# Swaps in a minibinder against a Methanomicrobiaceae diphthamide synthesis protein

Target sequence: ATGADEILFVGTGVFHPTGIQLATHARVVALDPFTGEARIVDASRLVRRRAAVMAKAQDAASFGIIVSTKSGQQRMELARRLVALSDRAFLVAMREVSPAGMLDLGFGAYVNTACPRLAYDDQVRFPVPVLTPPEFEILCGARAWEDYAIDEYLAP

Starting binder: HERDYLIPIIVPSDVKPIKIIIEQAEIVKEIGKKYPDAEIRMYQDGKTFYLSLDEYGNPVVYVEQN

A model of the two together, with the target as the first chain:
């Protein structure tokens, strides 16, 4: 028995309410406080898009686990955990996460521990699949597909 | 205090750095047992990539960006 049938999210943006739906399995309604418009959140379109990216990445010979040096040590502990999941994973430090840097190195896929939006918003710009940490965990068997989560870096 | 253990490598233009990085990751880990500040510098077409160990002994590739 869950505790909630329906959740109202008040705000703008897509990732917070999608993340809530995935975590709770509840029906989530997003209300834009500036327009008064409400919509039912549907994570399935995002999840299908990400599954396709993951399918392309699953046979990569090697993975670059990206850590940005621009903001310091934000997620180094996460990156170290991720690289330990696979003998085919290597830590890659970049100040700017860029398509050119990815092409220069030549990894078959990357995992982004920098700004979470890079994997979601910029995938079309990247020459190879760029995964989120939860997606890489699923590929490596460390997370069940049913526990798919949005990669978000949020302060309360 | 002592000089870092630095290994320069010229990467041919027709070789993707990933091939060298994979080979050198094991080497830098072995060197790092004695020289934890060891660094392998790979030069290709005016670009520089660095391979060294973090404080936990993990190889890290640093991409030089200007």

All structures and binding outcomes below were computed, and none was measured.

## Step 1. K16V+I18K+I22Y

With K16V+I18K+I22Y present, the binder's predicted hold loosened sharply. In the starting binder's helix, Ile18 had made a backbone hydrogen bond to target Leu105 and lain against Gly106 and Phe107, while Ile22 met Phe90. Loop residue Lys16 had only grazed Gly106. No reliable pose emerged, but a charge at 18 may have suited this nonpolar patch poorly.

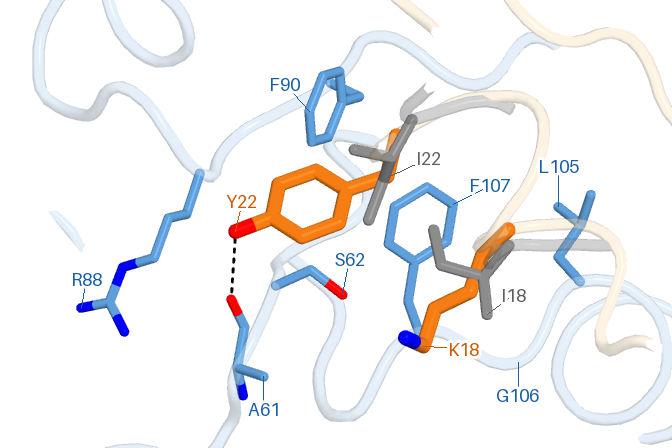
I18K+I22Y near target Phe90, Leu105 and Phe107, with old side chains gray, new ones orange and target residues blue. The close-ups each come from a single predicted structure, whose polar contacts are dashed; a bond that most other predictions lack is treated as absent in the text.

## Step 2. I22K+K47G

For I22K+K47G, predicted binding deteriorated. Binder position 22 lost target Phe90, and glycine in the third strand removed Lys47's salt bridge to target Asp104. The binder's Ile21 reached Phe90, but Ala25 left it and Ile18 lost its backbone bond. Either swap could have unsettled the helix.

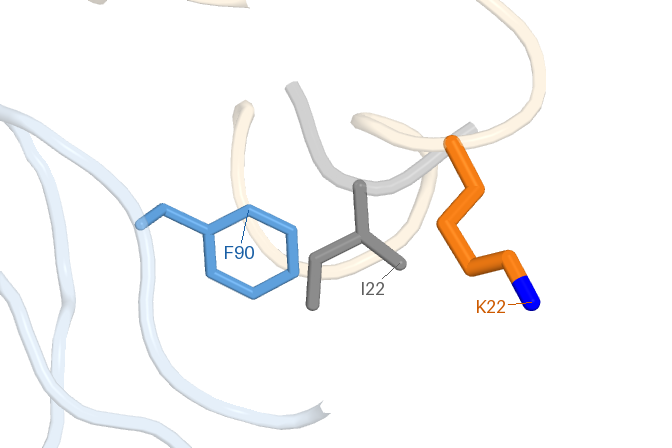
I22K beside target Phe90.

## Step 3. R3K+I10N+Y56E

Making R3K+I10N+Y56E sent predicted binding far down. Of these binder residues, only Tyr56, in a loop, had steadily touched the target, at Arg80. Glutamate offered a complementary charge but no ring for the arginine to lie against, a possible cost that the uncertain pose could not confirm.

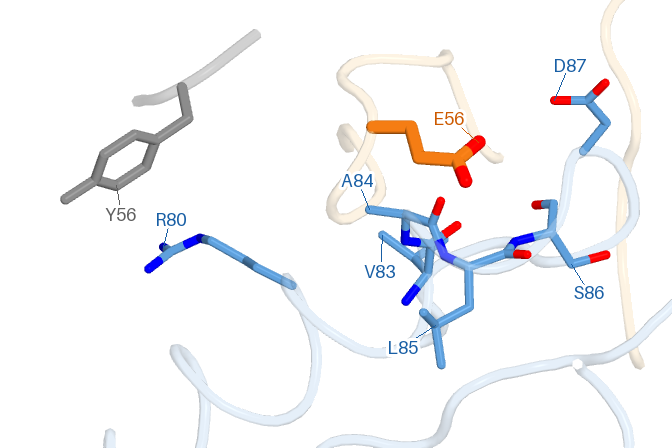
Y56E overlaid on the earlier pose, near target Arg80.

## Step 4. P17W+Y62R+Q65L

Carrying P17W+Y62R+Q65L, the modelled complex appeared much less stable than the current lead and had no dependable pose. Binder Pro17 had rested on target Asp104 and Leu105, Tyr62 on Ala93, and Gln65 had hydrogen-bonded to the backbone of Arg95 and Glu96. Tryptophan may have crowded the helix contact, and leucine's side chain could not form hydrogen bonds.

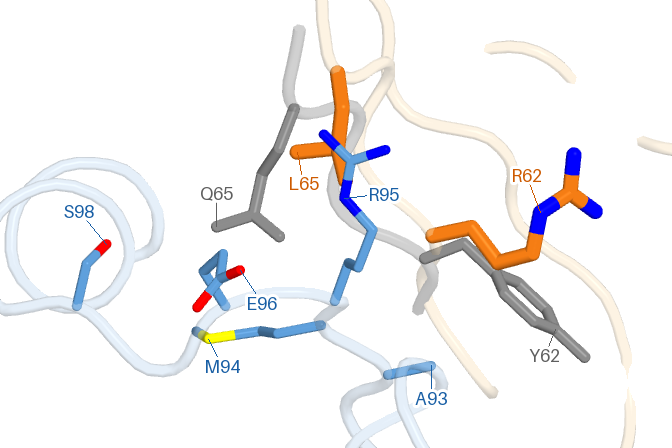
Y62R+Q65L overlaid on the earlier pose, near target Ala93, Arg95 and Glu96.

## Step 5. A25S+F49H+V63A

With A25S+F49H+V63A, the predicted grip weakened greatly, leaving the pose unresolved. Binder Ala25 had touched target Phe90, while the strand residues Phe49 and Val63 both met Leu105, with Val63 also reaching Met94. Each replacement was smaller or more polar, plausibly eroding the hydrophobic packing.

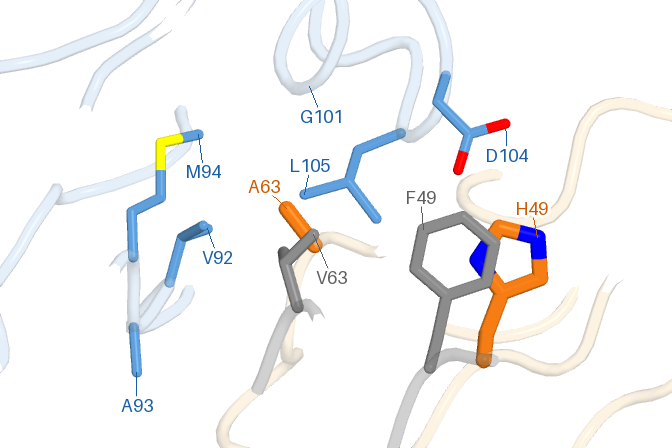
F49H+V63A near target Met94, Asp104 and Leu105.

## Step 6. Y5F+I22K

For Y5F+I22K, predicted binding held steady, and the lead was unchanged. Binder position 5 stayed off the interface, while Lys22 kept contact with target Phe90, presumably through its aliphatic stem. Ala25 lost Phe90, but binder Ile21 gained it, Ile18 reached Ser62 and Lys16 bonded to the Leu103 backbone. This tolerance suggested that K47G had contributed to the decline in step 2.

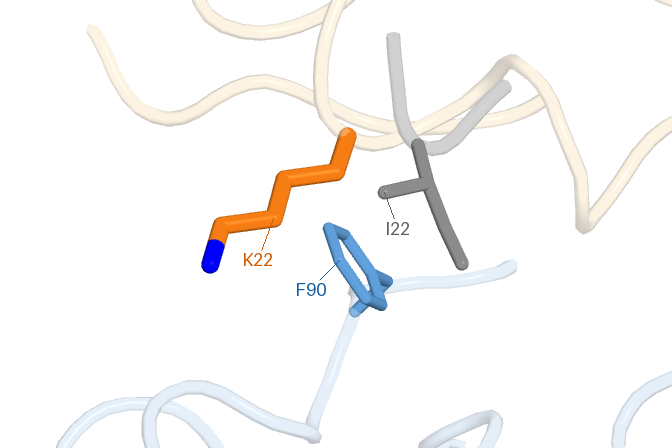
I22K beside target Phe90.

## Step 7. D4E+Q44H+S52R

Making D4E+Q44H+S52R raised predicted binding, and the variant became the current lead. Binder position 4, in a loop, and positions 44 and 52, in strands, lacked steady target contacts before and after. The contacts therefore did not explain the gain.

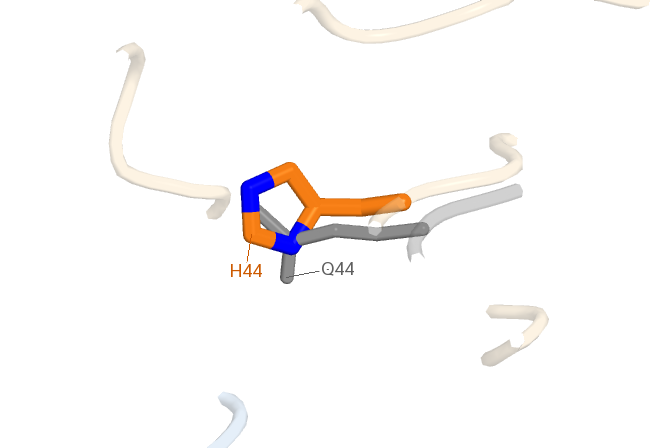
Q44H, with no target residue close enough to draw.

## Step 8. I22L+D54S+E55Y

Carrying I22L+D54S+E55Y, the complex was predicted to be far less stable than the current lead, with no trustworthy pose. Binder Asp54, in the third strand, had formed a salt bridge with target Arg80, which Glu55 brushed. Losing both acids seemed a likelier cause than the conservative swap facing target Phe90.

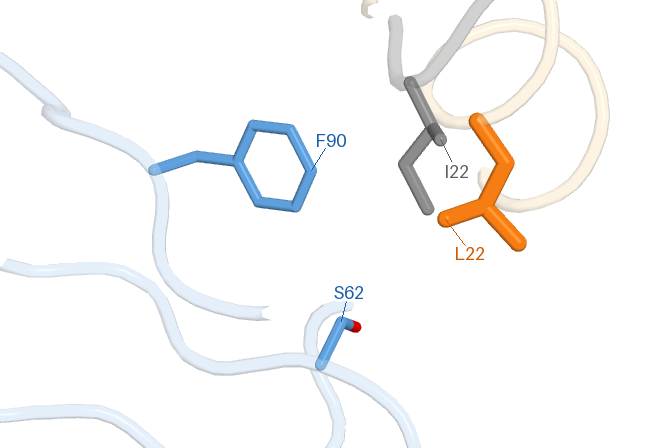
I22L overlaid on the earlier pose, near target Ser62 and Phe90.

## Step 9. K47Y+D54L

With K47Y+D54L present, the predicted hold slackened drastically, and the binder could not be placed reliably. Its Lys47 had paired with target Asp104 and its Asp54 with Arg80. Neither uncharged replacement could sustain a salt bridge, which probably mattered.

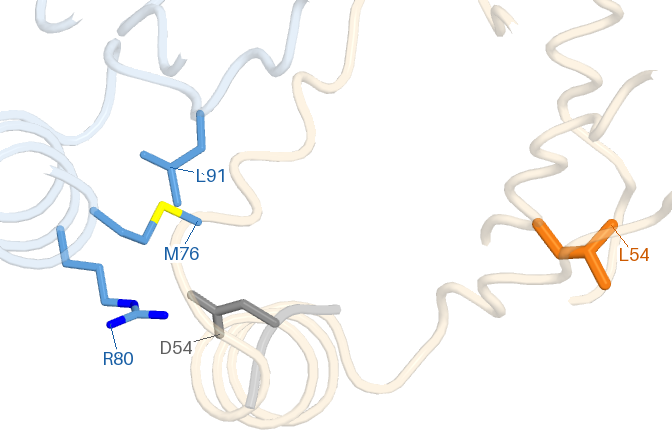
D54L overlaid on the earlier pose, near target Met76, Arg80 and Leu91.

## Step 10. E55S+N66E

For E55S+N66E, predicted binding stayed level, so the lead remained. Binder position 55 gave up its marginal contact with target Arg80, and the terminal Glu66 just reached Arg95. Both positions seemed peripheral, pointing to Asp54 as the more important acid in step 8.

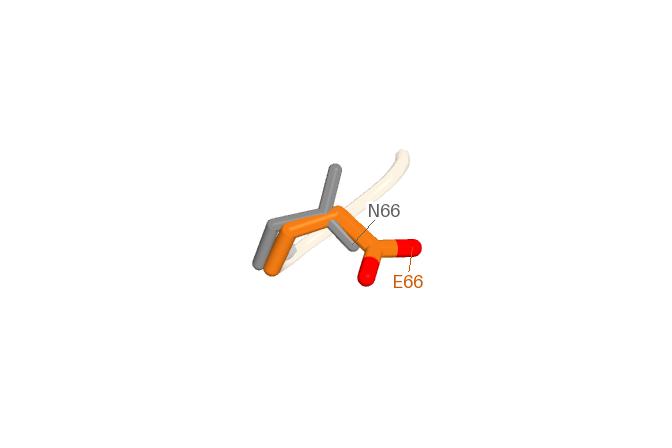
N66E, with no target residue close enough to draw.

## Step 11. I21K+I22T+E55D

Making I21K+I22T+E55D cut predicted binding steeply, and no credible pose remained. Binder Ile21 had skimmed target Leu105 and Phe107, and Ile22 had met Phe90. Making both helix positions more polar may have spoiled that hydrophobic face, whereas Asp55 kept the charge near target Arg80.

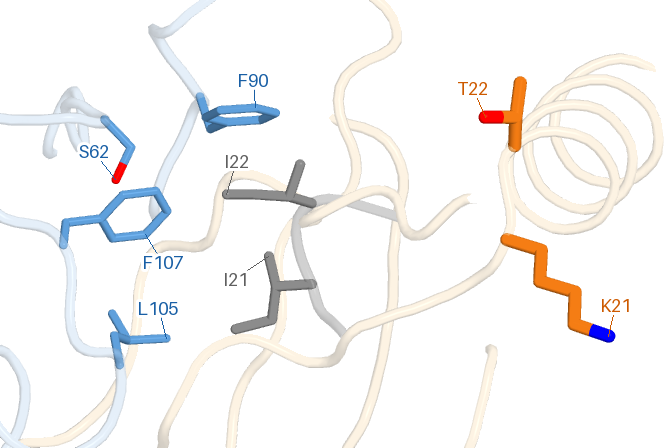
I21K+I22T overlaid on the earlier pose, near target Phe90, Leu105 and Phe107.

## Step 12. I20V+D45L

Carrying I20V+D45L, the modelled complex appeared more stable than the current lead and replaced it. Neither binder position, 20 in the helix or 45 in a loop, steadily touched the target before or after. However, binder Pro17 regained contact with target Asp104 and Leu105, and Ile18 reached Ser62, suggesting an indirect improvement in how the helix sat.

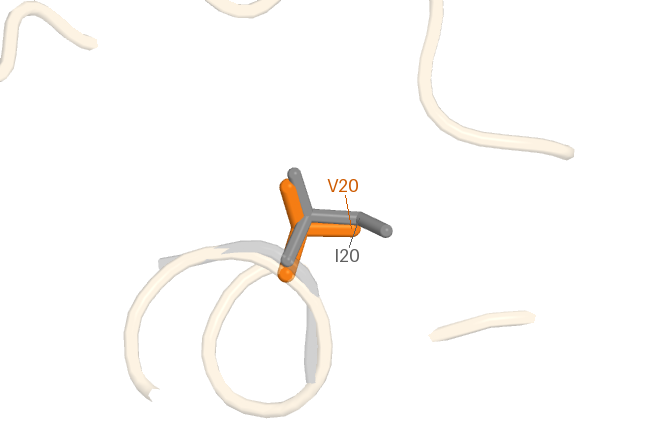
I20V, with no target residue close enough to draw.

## Step 13. D54I+V61T+N66D

With D54I+V61T+N66D, the predicted hold loosened severely, and the pose was uncertain. Binder Asp54 again lost the charge that paired with target Arg80. Val61, in the fourth strand, had made backbone bonds to target Leu91 and Ala93 and touched Val92; threonine could keep those bonds but added polarity. Binder Asn66 had merely grazed Arg95.

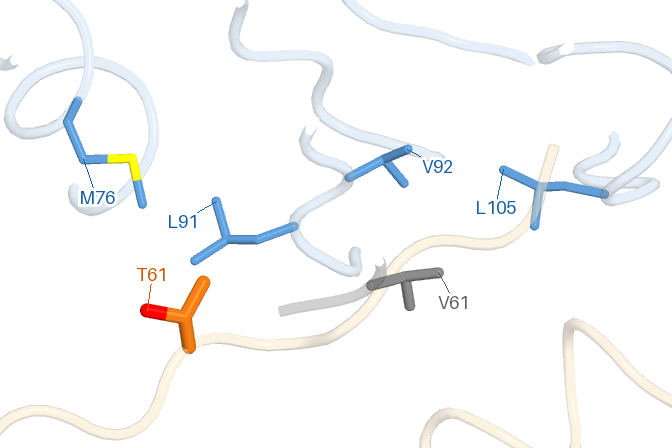
V61T overlaid on the earlier pose, near target Leu91, Val92 and Leu105.

## Step 14. R3P+I10N+F49L

For R3P+I10N+F49L, predicted binding improved, giving a new lead. Binder positions 3 and 10 remained off the interface. Leu49 kept Phe49's contact with target Leu105 but not with Asp104. Binder Ile18 and Ile21 gained Phe90 and Asn58 gained Leu91, while Lys47 kept only its salt bridge and Val63 left Leu105. The smaller leucine may have let the binder resettle, although no swap was isolated. I10N, also present in step 3, was evidently tolerable here.

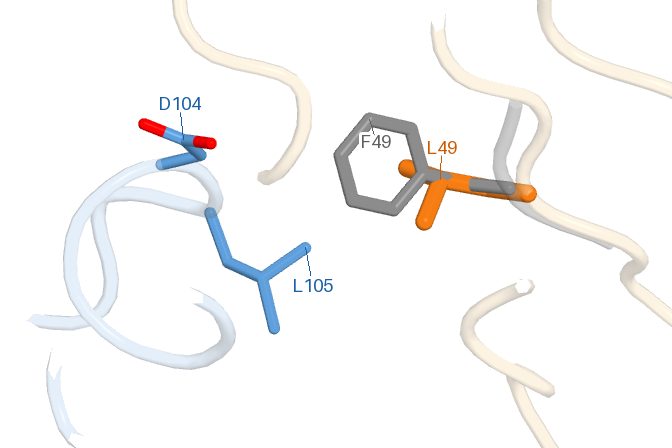
F49L near target Asp104 and Leu105.

## Step 15. K47N+N66Y

Making K47N+N66Y left predicted binding about where it was, and the lead stood. Binder Asn47 only brushed target Asp104, Tyr66 made no steady contact, and Asn58 lost Leu91. The Lys47 salt bridge thus seemed dispensable in this background.

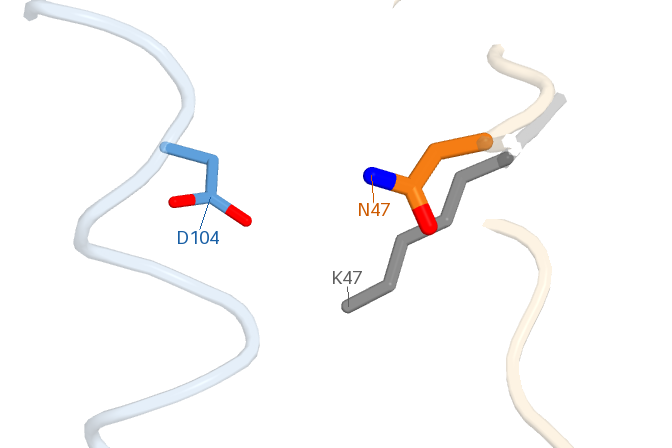
K47N beside target Asp104.

## Step 16. K47E+L49V+D54G

Carrying K47E+L49V+D54G, the modelled complex appeared far less stable than the current lead. Both salt bridges vanished, although binder Val49 still met target Leu105. Binder Ala25 and Asn58 lost their contacts, while Lys16 gained a hydrogen bond to the Leu103 backbone and Val63 regained Leu105. Given step 15, the likelier causes were losing the Arg80 pairing and placing an acid near target Asp104.

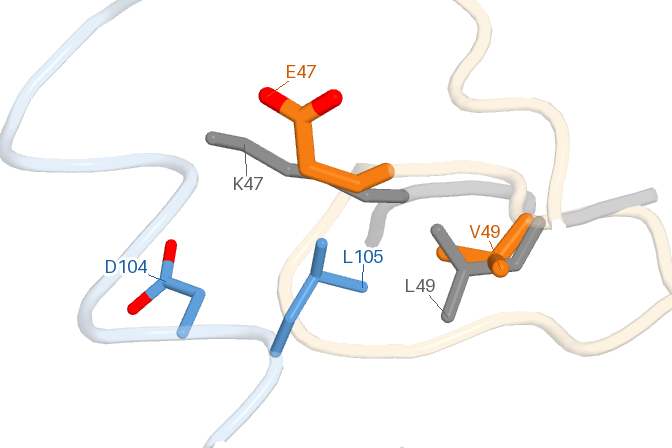
K47E+L49V near target Asp104 and Leu105.

## Step 17. P17W+N58E+P59W

With P17W+N58E+P59W present, the predicted grip weakened sharply, without a convincing pose. Binder Pro17 had lain against target Leu105, while Asn58 and, faintly, Pro59 met Leu91 from the fourth strand. Two bulky rings replacing prolines may have crowded the interface or altered the backbone.

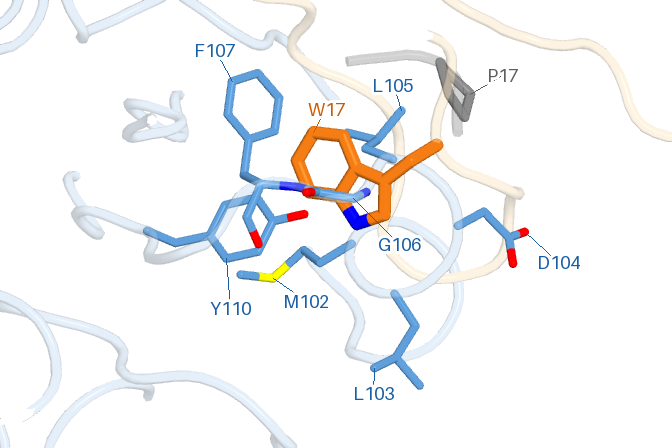
P17W overlaid on the earlier pose, near target Asp104, Leu105 and Gly106.

## Step 18. I22F+N66D

For I22F+N66D, predicted binding deteriorated greatly, and no pose was assured. Binder Ile22 had packed against target Phe90, whereas Asn66 scarcely reached Arg95. A rigid ring at 22 may have fitted poorly, as tyrosine may have in step 1, though N66D was never tested alone.

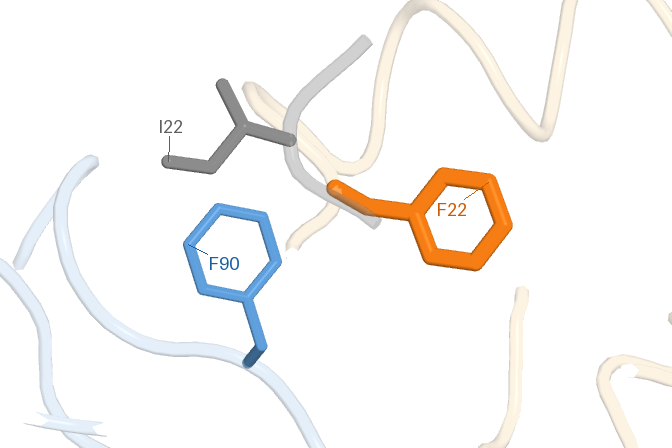
I22F overlaid on the earlier pose, beside target Phe90.

## Final design and what the predictions favored

The best design came from step 14 and carried the swaps of steps 7, 12 and 14. Its interface was confidently modelled, and it was predicted to bind far better than the starting binder.

Final binder: HEPEYLIPINVPSDVKPIKVIIEQAEIVKEIGKKYPDAEIRMYHLGKTLYLRLDEYGNPVVYVEQN

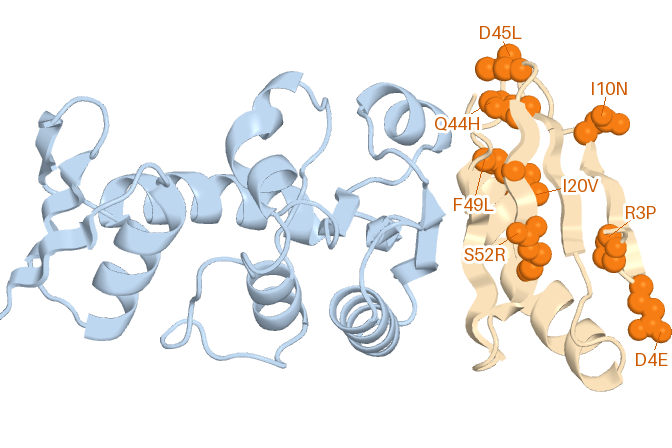
The whole final complex, with the target pale blue, the binder pale orange and side chains differing from the start as orange spheres.

The predictions favored a binder strand pairing with the target's, through backbone bonds from Val61 to target Leu91 and Ala93 and from Val63 to Ala93. Nonpolar or aromatic side chains at binder positions 60, 62 and 63 covered target Leu91, Ala93 and Met94, and polar Gln65 bonded to the backbone beyond.

They also favored a compact hydrophobic helix face, with binder Pro17, Ile18, Ile21, Ile22 and Ala25 covering target Phe90 and Leu105 to Phe107, supported by Leu49 against Leu105. At target Arg80, the preferred partners were an acid at binder position 54 and tyrosine at 56. Opposite target Asp104, lysine or asparagine at binder position 47 served. Most retained swaps lay away from the interface, so those positions also merited exploring.

The predictions argued against removing binder Asp54, placing tryptophan at 17, an aromatic ring at 22 or an acid at 47, and making several hydrophobic contacts polar at once. Because every swap was tested alongside others, these preferences remained inferences.